Mutations in a nanobody directed at the toxin RelE

The target is the addiction module toxin RelE from Bacteria candidate phyla, possibly a single domain of the protein.

Target sequence: MDLIDCGNDLILSDLKRLKKLKSLKEDLKKYFNYHQNQARNGGNLSCQIATNQGFKICKQRVGTSNPKMSPSEGCRLWFVITQDGYYVKCLLYSAKEEKKFPKRKCFDAVYCKLSEFLDR

Starting nanobody, numbered sequentially along the chain like the target: QVQLVESGGGLVQAGGSLRLSCAASRSISSIYYMGWYRQAPGKQRELVADIFIDGDTEYADSVKGRFTIARDNAKNTAYLQMNSLKPEDTAVYYCNALYYGSRPENLWGQGTQVTVSS

Predicted complex (target, then binder):
């Protein structure tokens, strides 16, 4: 399955809040390529936490190269893959922000951003 | 459409217990979380408890240790066991679920009154 990267438009405020992570935009491109390779090989993504009738909901730990951080130290990216192959980044936060992002809030953010994307 | 049907509210003395139920009309595997909010007269609706698709739970600080949320996937139902009830727990309790079908939907039950007498 070929994925369509929908870019960063839905996470611009998250990127602004995380501006000290200088490489983050480039790191996210590397993770898209990683997920694209998984999708082309016909399997589920390793970061997939749920599948629901045309939506794959994923939470990826994101390592950074500048500053250098492991995936556990870096960020958390929530994204969705639609049935048509759209790769929709919905929420991004750092491991230091974890207390501000309980799981309920993360799912609500995915709901809001995916709804915004689908409304065209 | 998915519907949430609530039951189990009522009047109880302080220190008592109640169990709320919230039944979903579709397979619970399509529901990413289920939970309860409550709203007392003149107050904002507040989160009480959530249970997520992977079994994790989250609770408001005011109910930790007294309330327990669980789900029964075979019955498409979530349960909120409320023990050691206090008058300040008096509110309308609303079941809430995040369901993903062909599009994401945020679902609300009709509300169930819980009244705790002093």
């Amino acid at each position: 399955m070929d994925l369509i990267d929908c870019g960063n438009d839905l996470i611009l405020s998250d990127l602004k809040r995380l501006k000290k992570l200088k490489s983050l935009k480039e790191d996210l491109k590397k993770y898209f390529n990683y997920h694209q390779n998984q999708a082309r090989n016909g399997g589920n993504l390793s970061c997939q936490i749920a599948t629901n009738q045309g939506f794959k909901i994923c939470k990826q730990r994101v390592g950074t190269s500048n500053p250098k951080m492991s995936p556990s130290e870096g960020c958390r990216l929530w994204f969705v893959i639609t049935q048509d192959g759209y790769y929709v980044k919905c929420l991004l936060y750092s491991a230091k922000e974890e207390k501000k992002f309980p799981k309920r809030k993360c799912f609500d953010a995915v709901y809001c951003k995916l709804s915004e994307f689908l409304d065209r | 459409q998915v519907q949430l049907v609530e039951s189990g509210g009522g009047l109880v003395q302080a220190g008592g217990s109640l169990r709320l139920s919230c039944a979903a009309s579709r397979s619970i595997s399509s529901i990413y979380y289920m939970g309860w909010y409550r709203q007392a007269p003149g107050k904002q609706r507040e989160l009480v408890a959530d249970i997520f698709i992977d079994g994790d739970t989250e609770y408001a600080d005011s109910v930790k240790g007294r309330f327990t949320i669980a789900r029964d996937n075979a019955k498409n139902t979530a349960y909120l066991q409320m023990n050691s009830l206090k008058p300040e727990d008096t509110a309308v309790y609303y079941c809430n679920a995040l369901y993903y079908g062909s599009r994401p939907e945020n679902l609300w039950g009709q509300g169930t009154q819980v009244t705790v007498s002093s």

All structures and binding outcomes here come from computation, and none has been measured.

1. The first mutant, Y32→A/S102→P, has higher predicted affinity than the starting nanobody. In CDR1, Y32 lies against target A50, N52, I57 and F107 and hydrogen-bonds to the N52 backbone, whereas the small alanine meets the helix residues F107 and Y111. In CDR3, S102 only grazes the target, and proline makes no lasting contact. Nanobody Y100 gains contact with target Y111 and L114, so removing a bulky ring may let the loops settle closer to the helix, although neither mutation is tested alone. This mutant becomes the current lead.

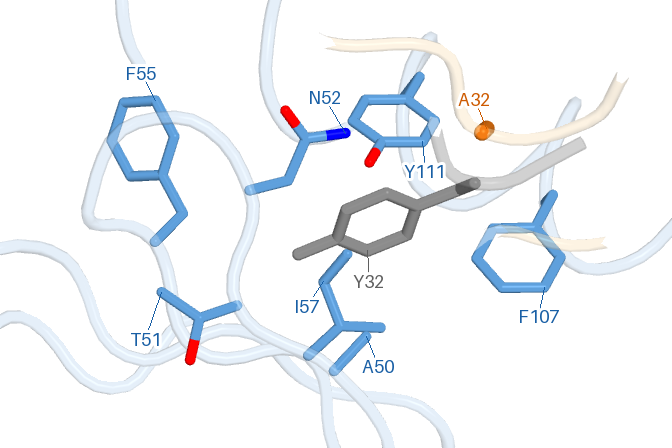
Y32→A near target A50, N52, F107 and Y111, with the old side chain gray, the new one orange and target residues blue. In every panel, a dashed line is a polar contact in that particular model; the text goes by what most predictions agree on, which may be fewer bonds.

2. With F52→N/P104→I, binding is much less likely by the model, which finds no reliable docked arrangement. In the lead, F52 of CDR2 covers target K103, R104 and F107, and P104 of CDR3 rests against target Y111 and S115. Asparagine cannot supply a broad nonpolar face, and isoleucine lacks proline's hold on the backbone. Either loss could be responsible, and the lead is kept.

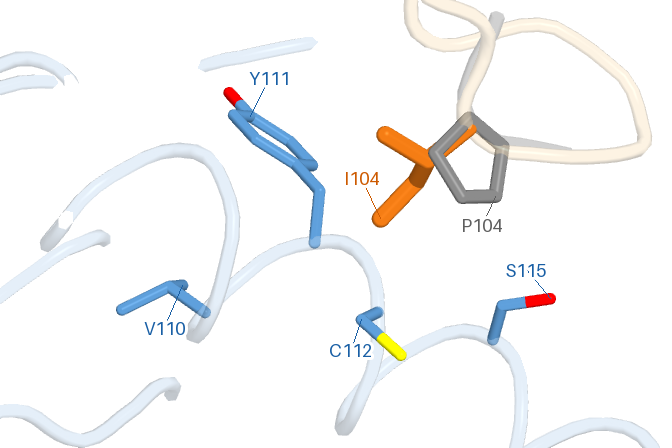
P104→I laid onto the earlier design's pose, beside target V110, Y111, C112 and S115.

3. Predicted affinity is far lower for Y33→I/F52→Y. Isoleucine in CDR1 still touches target R104 and F107 but gives up the hydrogen bonds that Y33 makes to R104 and D108. Tyrosine at nanobody position 52 retains the phenylalanine's contacts and adds a hydrogen bond to the target R104 backbone. The missing Y33 hydroxyl is therefore the more evident cost, though the two effects are not separated. Neither mutation is retained.

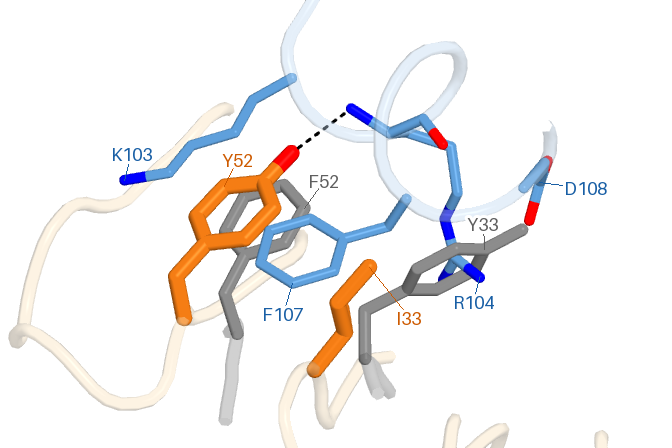
Y33→I and F52→Y with target K103, R104, F107 and D108.

4. The CDR3 pair L98→F/Y100→G is computed to be favorable. Phenylalanine keeps the leucine's contact with target Y111 but loses F107. Glycine surrenders the tyrosine's contacts with target F55, Y111 and L114 while preserving the backbone hydrogen bond to Q53. Nanobody P102 now reaches target F55, and a salt bridge from nanobody R103 to target D119 disappears. Glycine may allow a loop shape that suits this surface, which could outweigh the lost contacts. The mutant is the new lead.

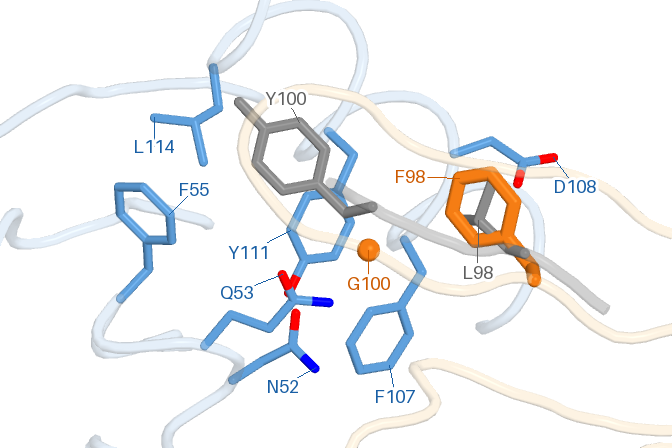
L98→F and Y100→G among target Q53, F55, F107, Y111 and L114.

5. S30→N/G100→Y lowers predicted affinity sharply. In CDR1, the backbone hydrogen bond from position 30 to target N52 gives way to simple contact. The restored tyrosine lies against target N52 and I57, and its backbone bonds to N52 instead of Q53. Nanobody I53 loses target N52 and F107, and nanobody P102 leaves target F55. This suggests a shifted fit that new contacts from nanobody D50 and E58 do not repay. The lead stands.

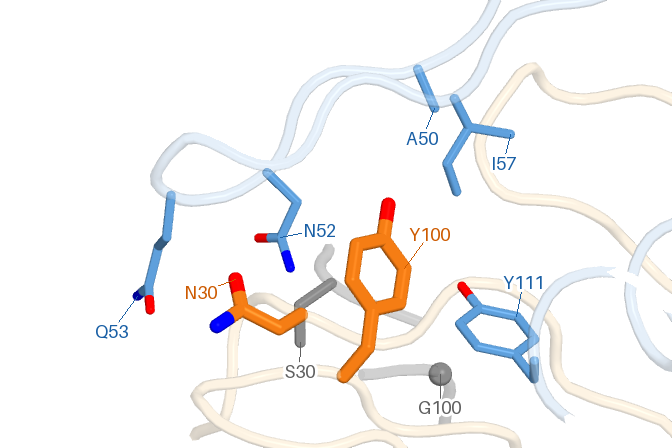
S30→N and G100→Y near target A50, N52, Q53, I57 and Y111.

6. G100→Y/N106→K is computed to be strongly unfavorable. Lysine gives CDR3 position 106, previously without a stable partner, a salt bridge to target D108. The tyrosine touches target N52 and L114, but the backbone bond to Q53 is gone, and nanobody P102 again parts from target F55. The added charge pair seems unable to offset the rearranged loop, and both mutations are dropped.

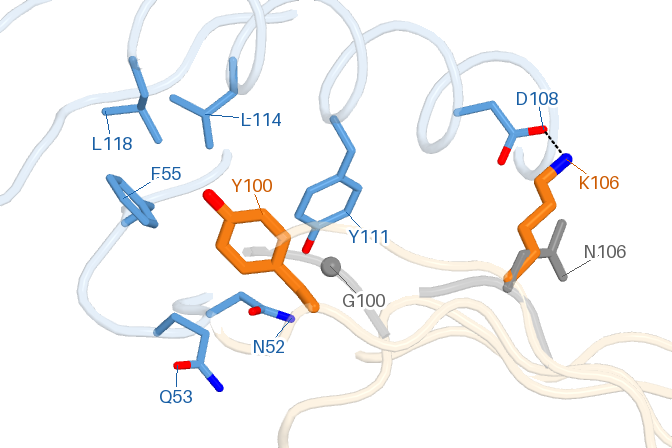
G100→Y and N106→K with target N52, Q53, F55, D108 and L114.

7. The model rates D56→N/F98→Y as much less likely to bind. D56 in CDR2 forms a salt bridge with target K103, which the similarly sized but neutral asparagine hardly reaches. Tyrosine at nanobody position 98 keeps target Y111 and adds contact with D108. Loss of the charge pair is a plausible cause, though the new hydroxyl may also sit poorly against the helix. The lead is unchanged.

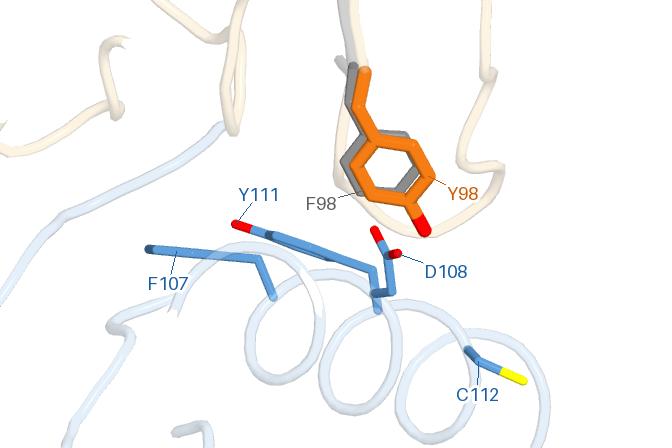
F98→Y beside target F107, D108, Y111 and C112.

8. For I53→Y/N96→Y, predicted affinity is far lower, and no dependable complex emerges. In the lead, I53 of CDR2 fits against target A50, N52 and F107, while N96 of CDR3 hydrogen-bonds to target R104. Large rings might crowd either site, and the second mutation also removes an amide suited to arginine. Both original residues stay.

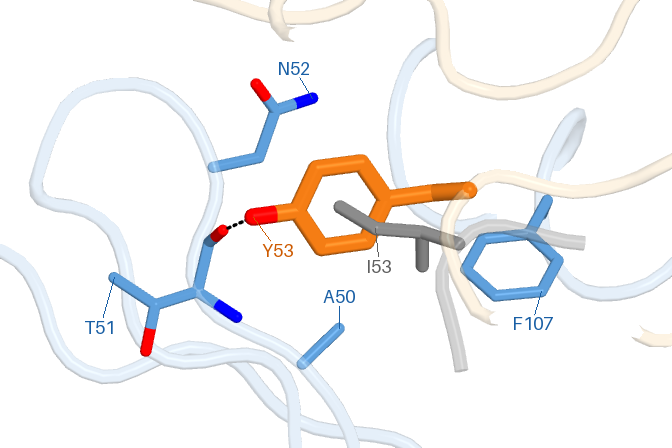
I53→Y with target A50, T51, N52 and F107.

9. G100→F/G101→S gives lower predicted affinity, by a clear but not large margin. Phenylalanine preserves the backbone bond to target Q53 and spreads across F55, Y111, L114, S115 and L118. Serine loses the backbone bond that G101 makes to target N52, and nanobody P102 loses target F55. The extra nonpolar contact may be bought at the expense of loop geometry, so the lead keeps both glycines.

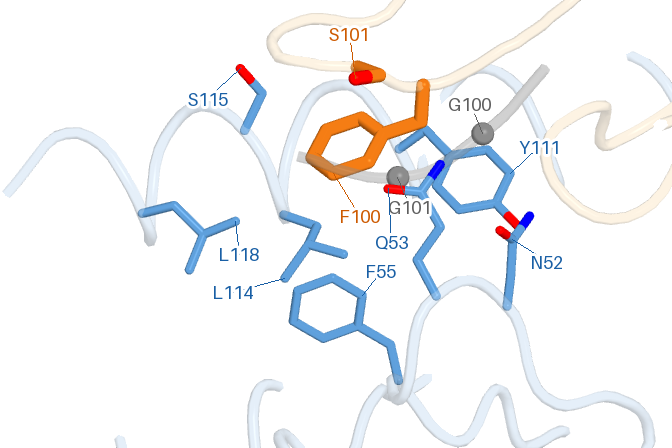
G100→F and G101→S against target N52, Q53, F55, Y111, L114 and L118.

10. Y33→A/D56→N is computed to be highly unfavorable, leaving the nanobody's placement uncertain. Alanine removes the ring that lies along target R104 and F107, together with the hydroxyl that bonds to D108. Asparagine removes the charge facing target K103. The result agrees with mutants 3 and 7, without showing which position matters more, and the lead is retained.

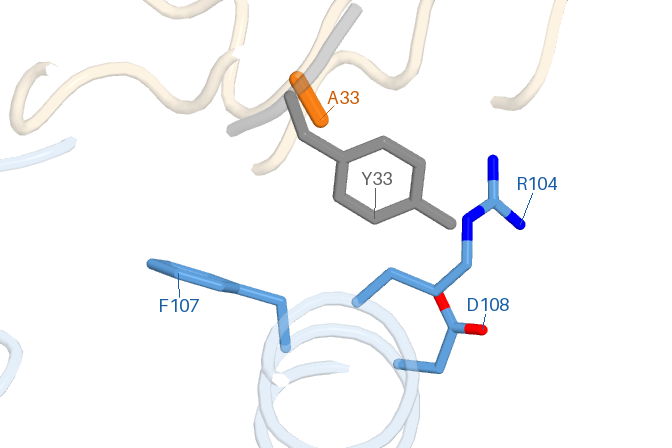
Y33→A laid onto the earlier design's pose, with target R104, F107 and D108.

11. Binding is far less likely, by the model, with the CDR2 mutations D50→E/F52→S, which yield no trustworthy docking. D50 in the lead forms a salt bridge with target R104. Glutamate keeps the charge but may carry it too far, while serine strips away the aromatic cover over target K103, R104 and F107. Neither mutation is carried forward.

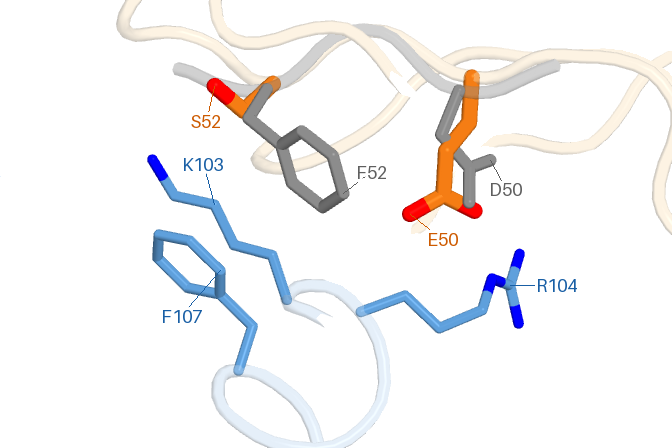
D50→E and F52→S laid onto the earlier design's pose, near target K103, R104 and F107.

12. Predicted affinity falls steeply with E58→S/G100→N, and the model cannot settle on a bound arrangement. E58 in CDR2 touches target K103 and hydrogen-bonds to its backbone, a reach that serine probably lacks. Asparagine at nanobody position 100 may disturb the turn that bonds to target Q53. The lead remains as it is.

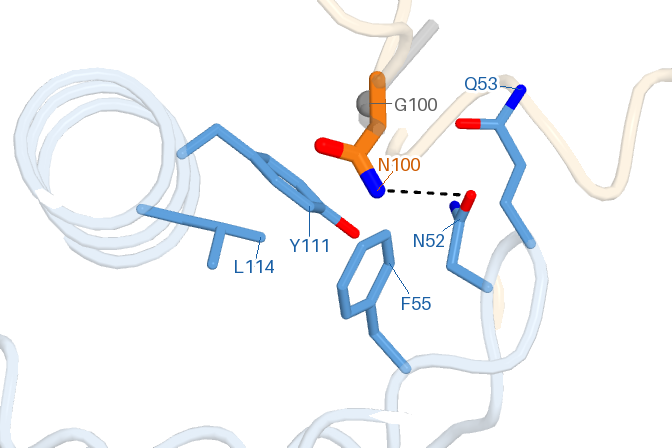
G100→N near target N52, Q53, F55, Y111 and L114.

13. F52→L/G100→A is also much less likely to bind by the model, with no well-defined complex. Leucine stays nonpolar but lacks the flat face that F52 presents to target K103, R104 and F107. Alanine adds only a methyl group near target Q53, yet narrows the backbone angles available to CDR3. Either change could account for the result, and both are discarded.

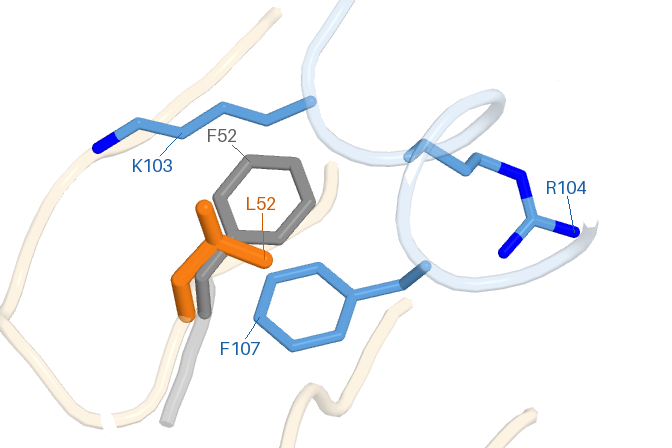
F52→L beside target K103, R104 and F107.

14. Predicted affinity is higher for I31→L/F98→L. Position 31 in CDR1 only brushes target N52 with either side chain. Leucine returning to position 98 touches both target F107 and Y111, where phenylalanine reaches only Y111, and nanobody P104 gains contact with target S115. The smaller side chain may fit better between the target's rings, although an indirect effect of L31 cannot be excluded. This mutant becomes the lead, and it shows that the predicted gain of mutant 4 does not require F98.

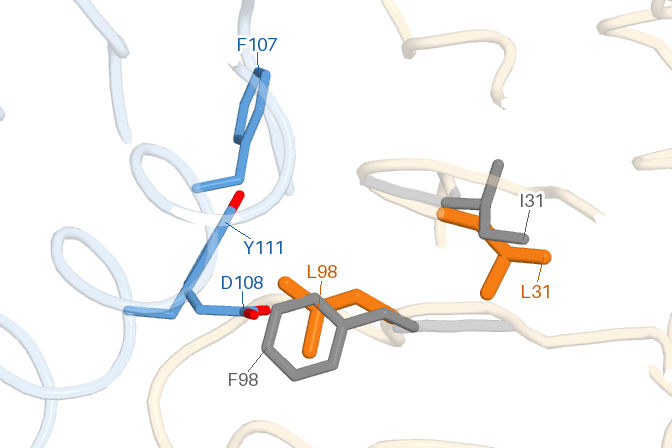
I31→L and F98→L, with target F107, D108 and Y111.

15. On this background, S30→N/G100→Y again gives much lower predicted affinity. Asparagine now keeps the backbone bond to target N52 and also touches Q53. The tyrosine meets target N52, I57 and Y111, with its backbone bond moving from Q53 to N52. Nanobody P102 loses both its contact with target F55 and its backbone bond to S115. Since position 30 keeps its bond, displacement of CDR3 is the likelier explanation. The lead holds.

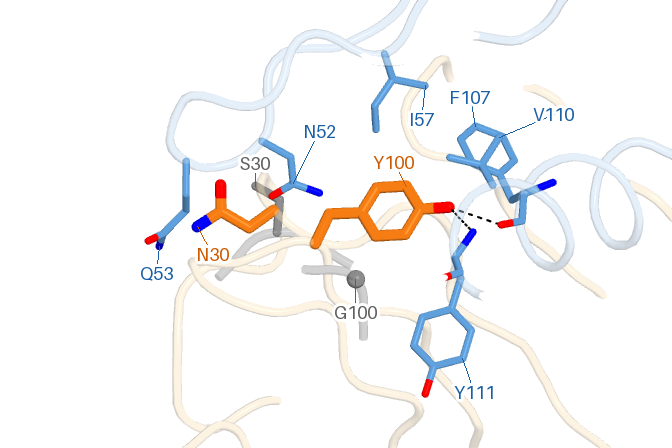
S30→N and G100→Y among target N52, Q53, I57, F107 and Y111.

16. G100→Y/N106→K, applied to the current lead, is computed to be very unfavorable. Where N106 only skims target D108, lysine forms a salt bridge and also touches Y111. The tyrosine contacts target N52, I57, Y111 and L114 and hydrogen-bonds to the helix backbone at F107 and Y111. These additions apparently do not compensate for losing the bond to target Q53 and the hold of nanobody P102 on F55 and S115. The mutant is set aside.

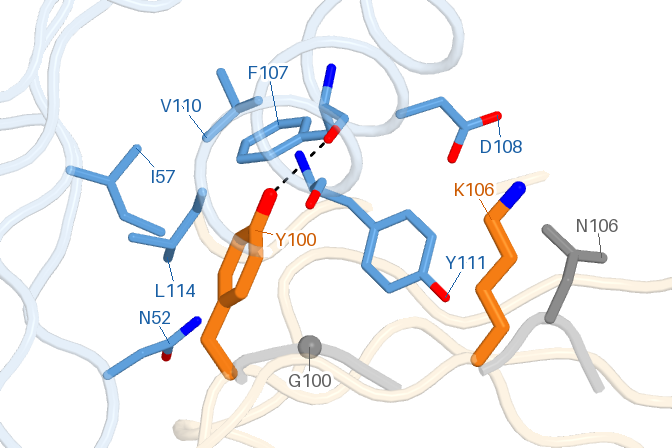
G100→Y and N106→K with target N52, I57, D108, Y111 and L114.

17. Y99→R/G100→Y leaves predicted affinity far below that of the lead. In CDR3, arginine exchanges the contact of Y99 with target Q53 for a hydrogen bond. The tyrosine at position 100 lies among target N52, I57, F107, V110, Y111 and L114, hydrogen-bonding to N52 and F107 in place of Q53. The contacts alone do not explain so large a drop, though every return of this tyrosine has the same outcome. The lead is kept.

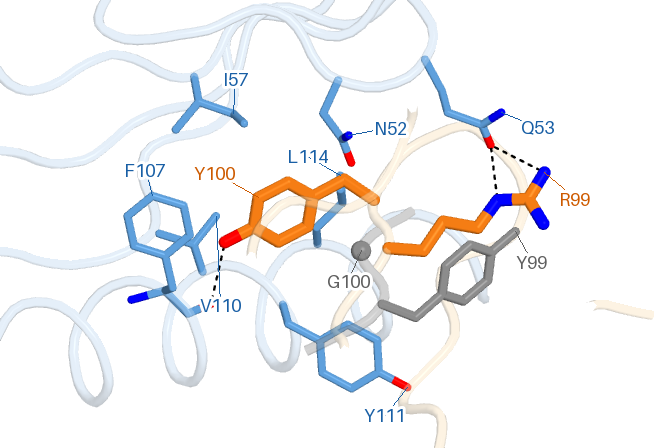
Y99→R and G100→Y near target N52, Q53, I57, F107, Y111 and L114.

The best design overall is mutant 14, which carries I31→L/Y32→A/Y100→G/S102→P relative to the start. Its predicted affinity is much higher than the starting nanobody's, and its interface is modelled with confidence.

Final sequence: QVQLVESGGGLVQAGGSLRLSCAASRSISSLAYMGWYRQAPGKQRELVADIFIDGDTEYADSVKGRFTIARDNAKNTAYLQMNSLKPEDTAVYYCNALYGGPRPENLWGQGTQVTVSS

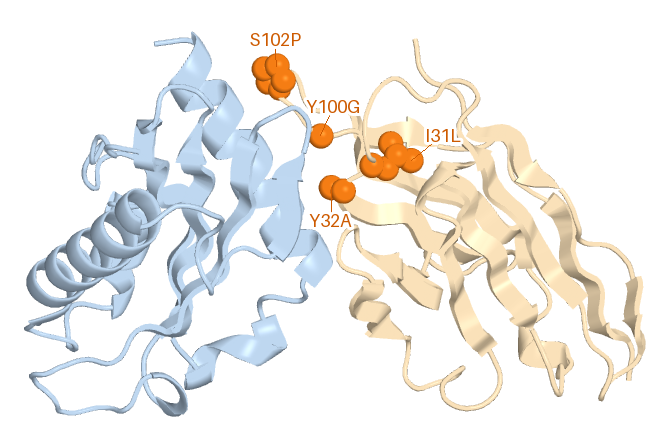
The whole final complex, with the target pale blue, the nanobody pale orange and the side chains that differ from the start as orange spheres.

The predictions favor a binder that matches both the charged and the aromatic parts of the target helix. Target K103 takes acidic partners, nanobody D54 and D56, while target R104 pairs with nanobody D50 and hydrogen-bonds to N96 and Y33. The Y33 hydroxyl also serves target D108, and phenylalanine at nanobody position 52 covers target K103, R104 and F107. Around target F107 and Y111, the favored designs place compact nonpolar side chains: A32, I53, L98 and P104.

Target N52 and Q53 are held largely through the nanobody backbone, at S30 and G100. The predictions favor glycines at nanobody positions 100 and 101, with P102 lying against target F55 and bonding to S115. They disfavor mutants that replace Y33 or F52, neutralize D56 or put a side chain back at position 100, even when new contacts result. Because every mutant pairs two mutations, these preferences are inferred from recurring patterns and are not established for any residue alone.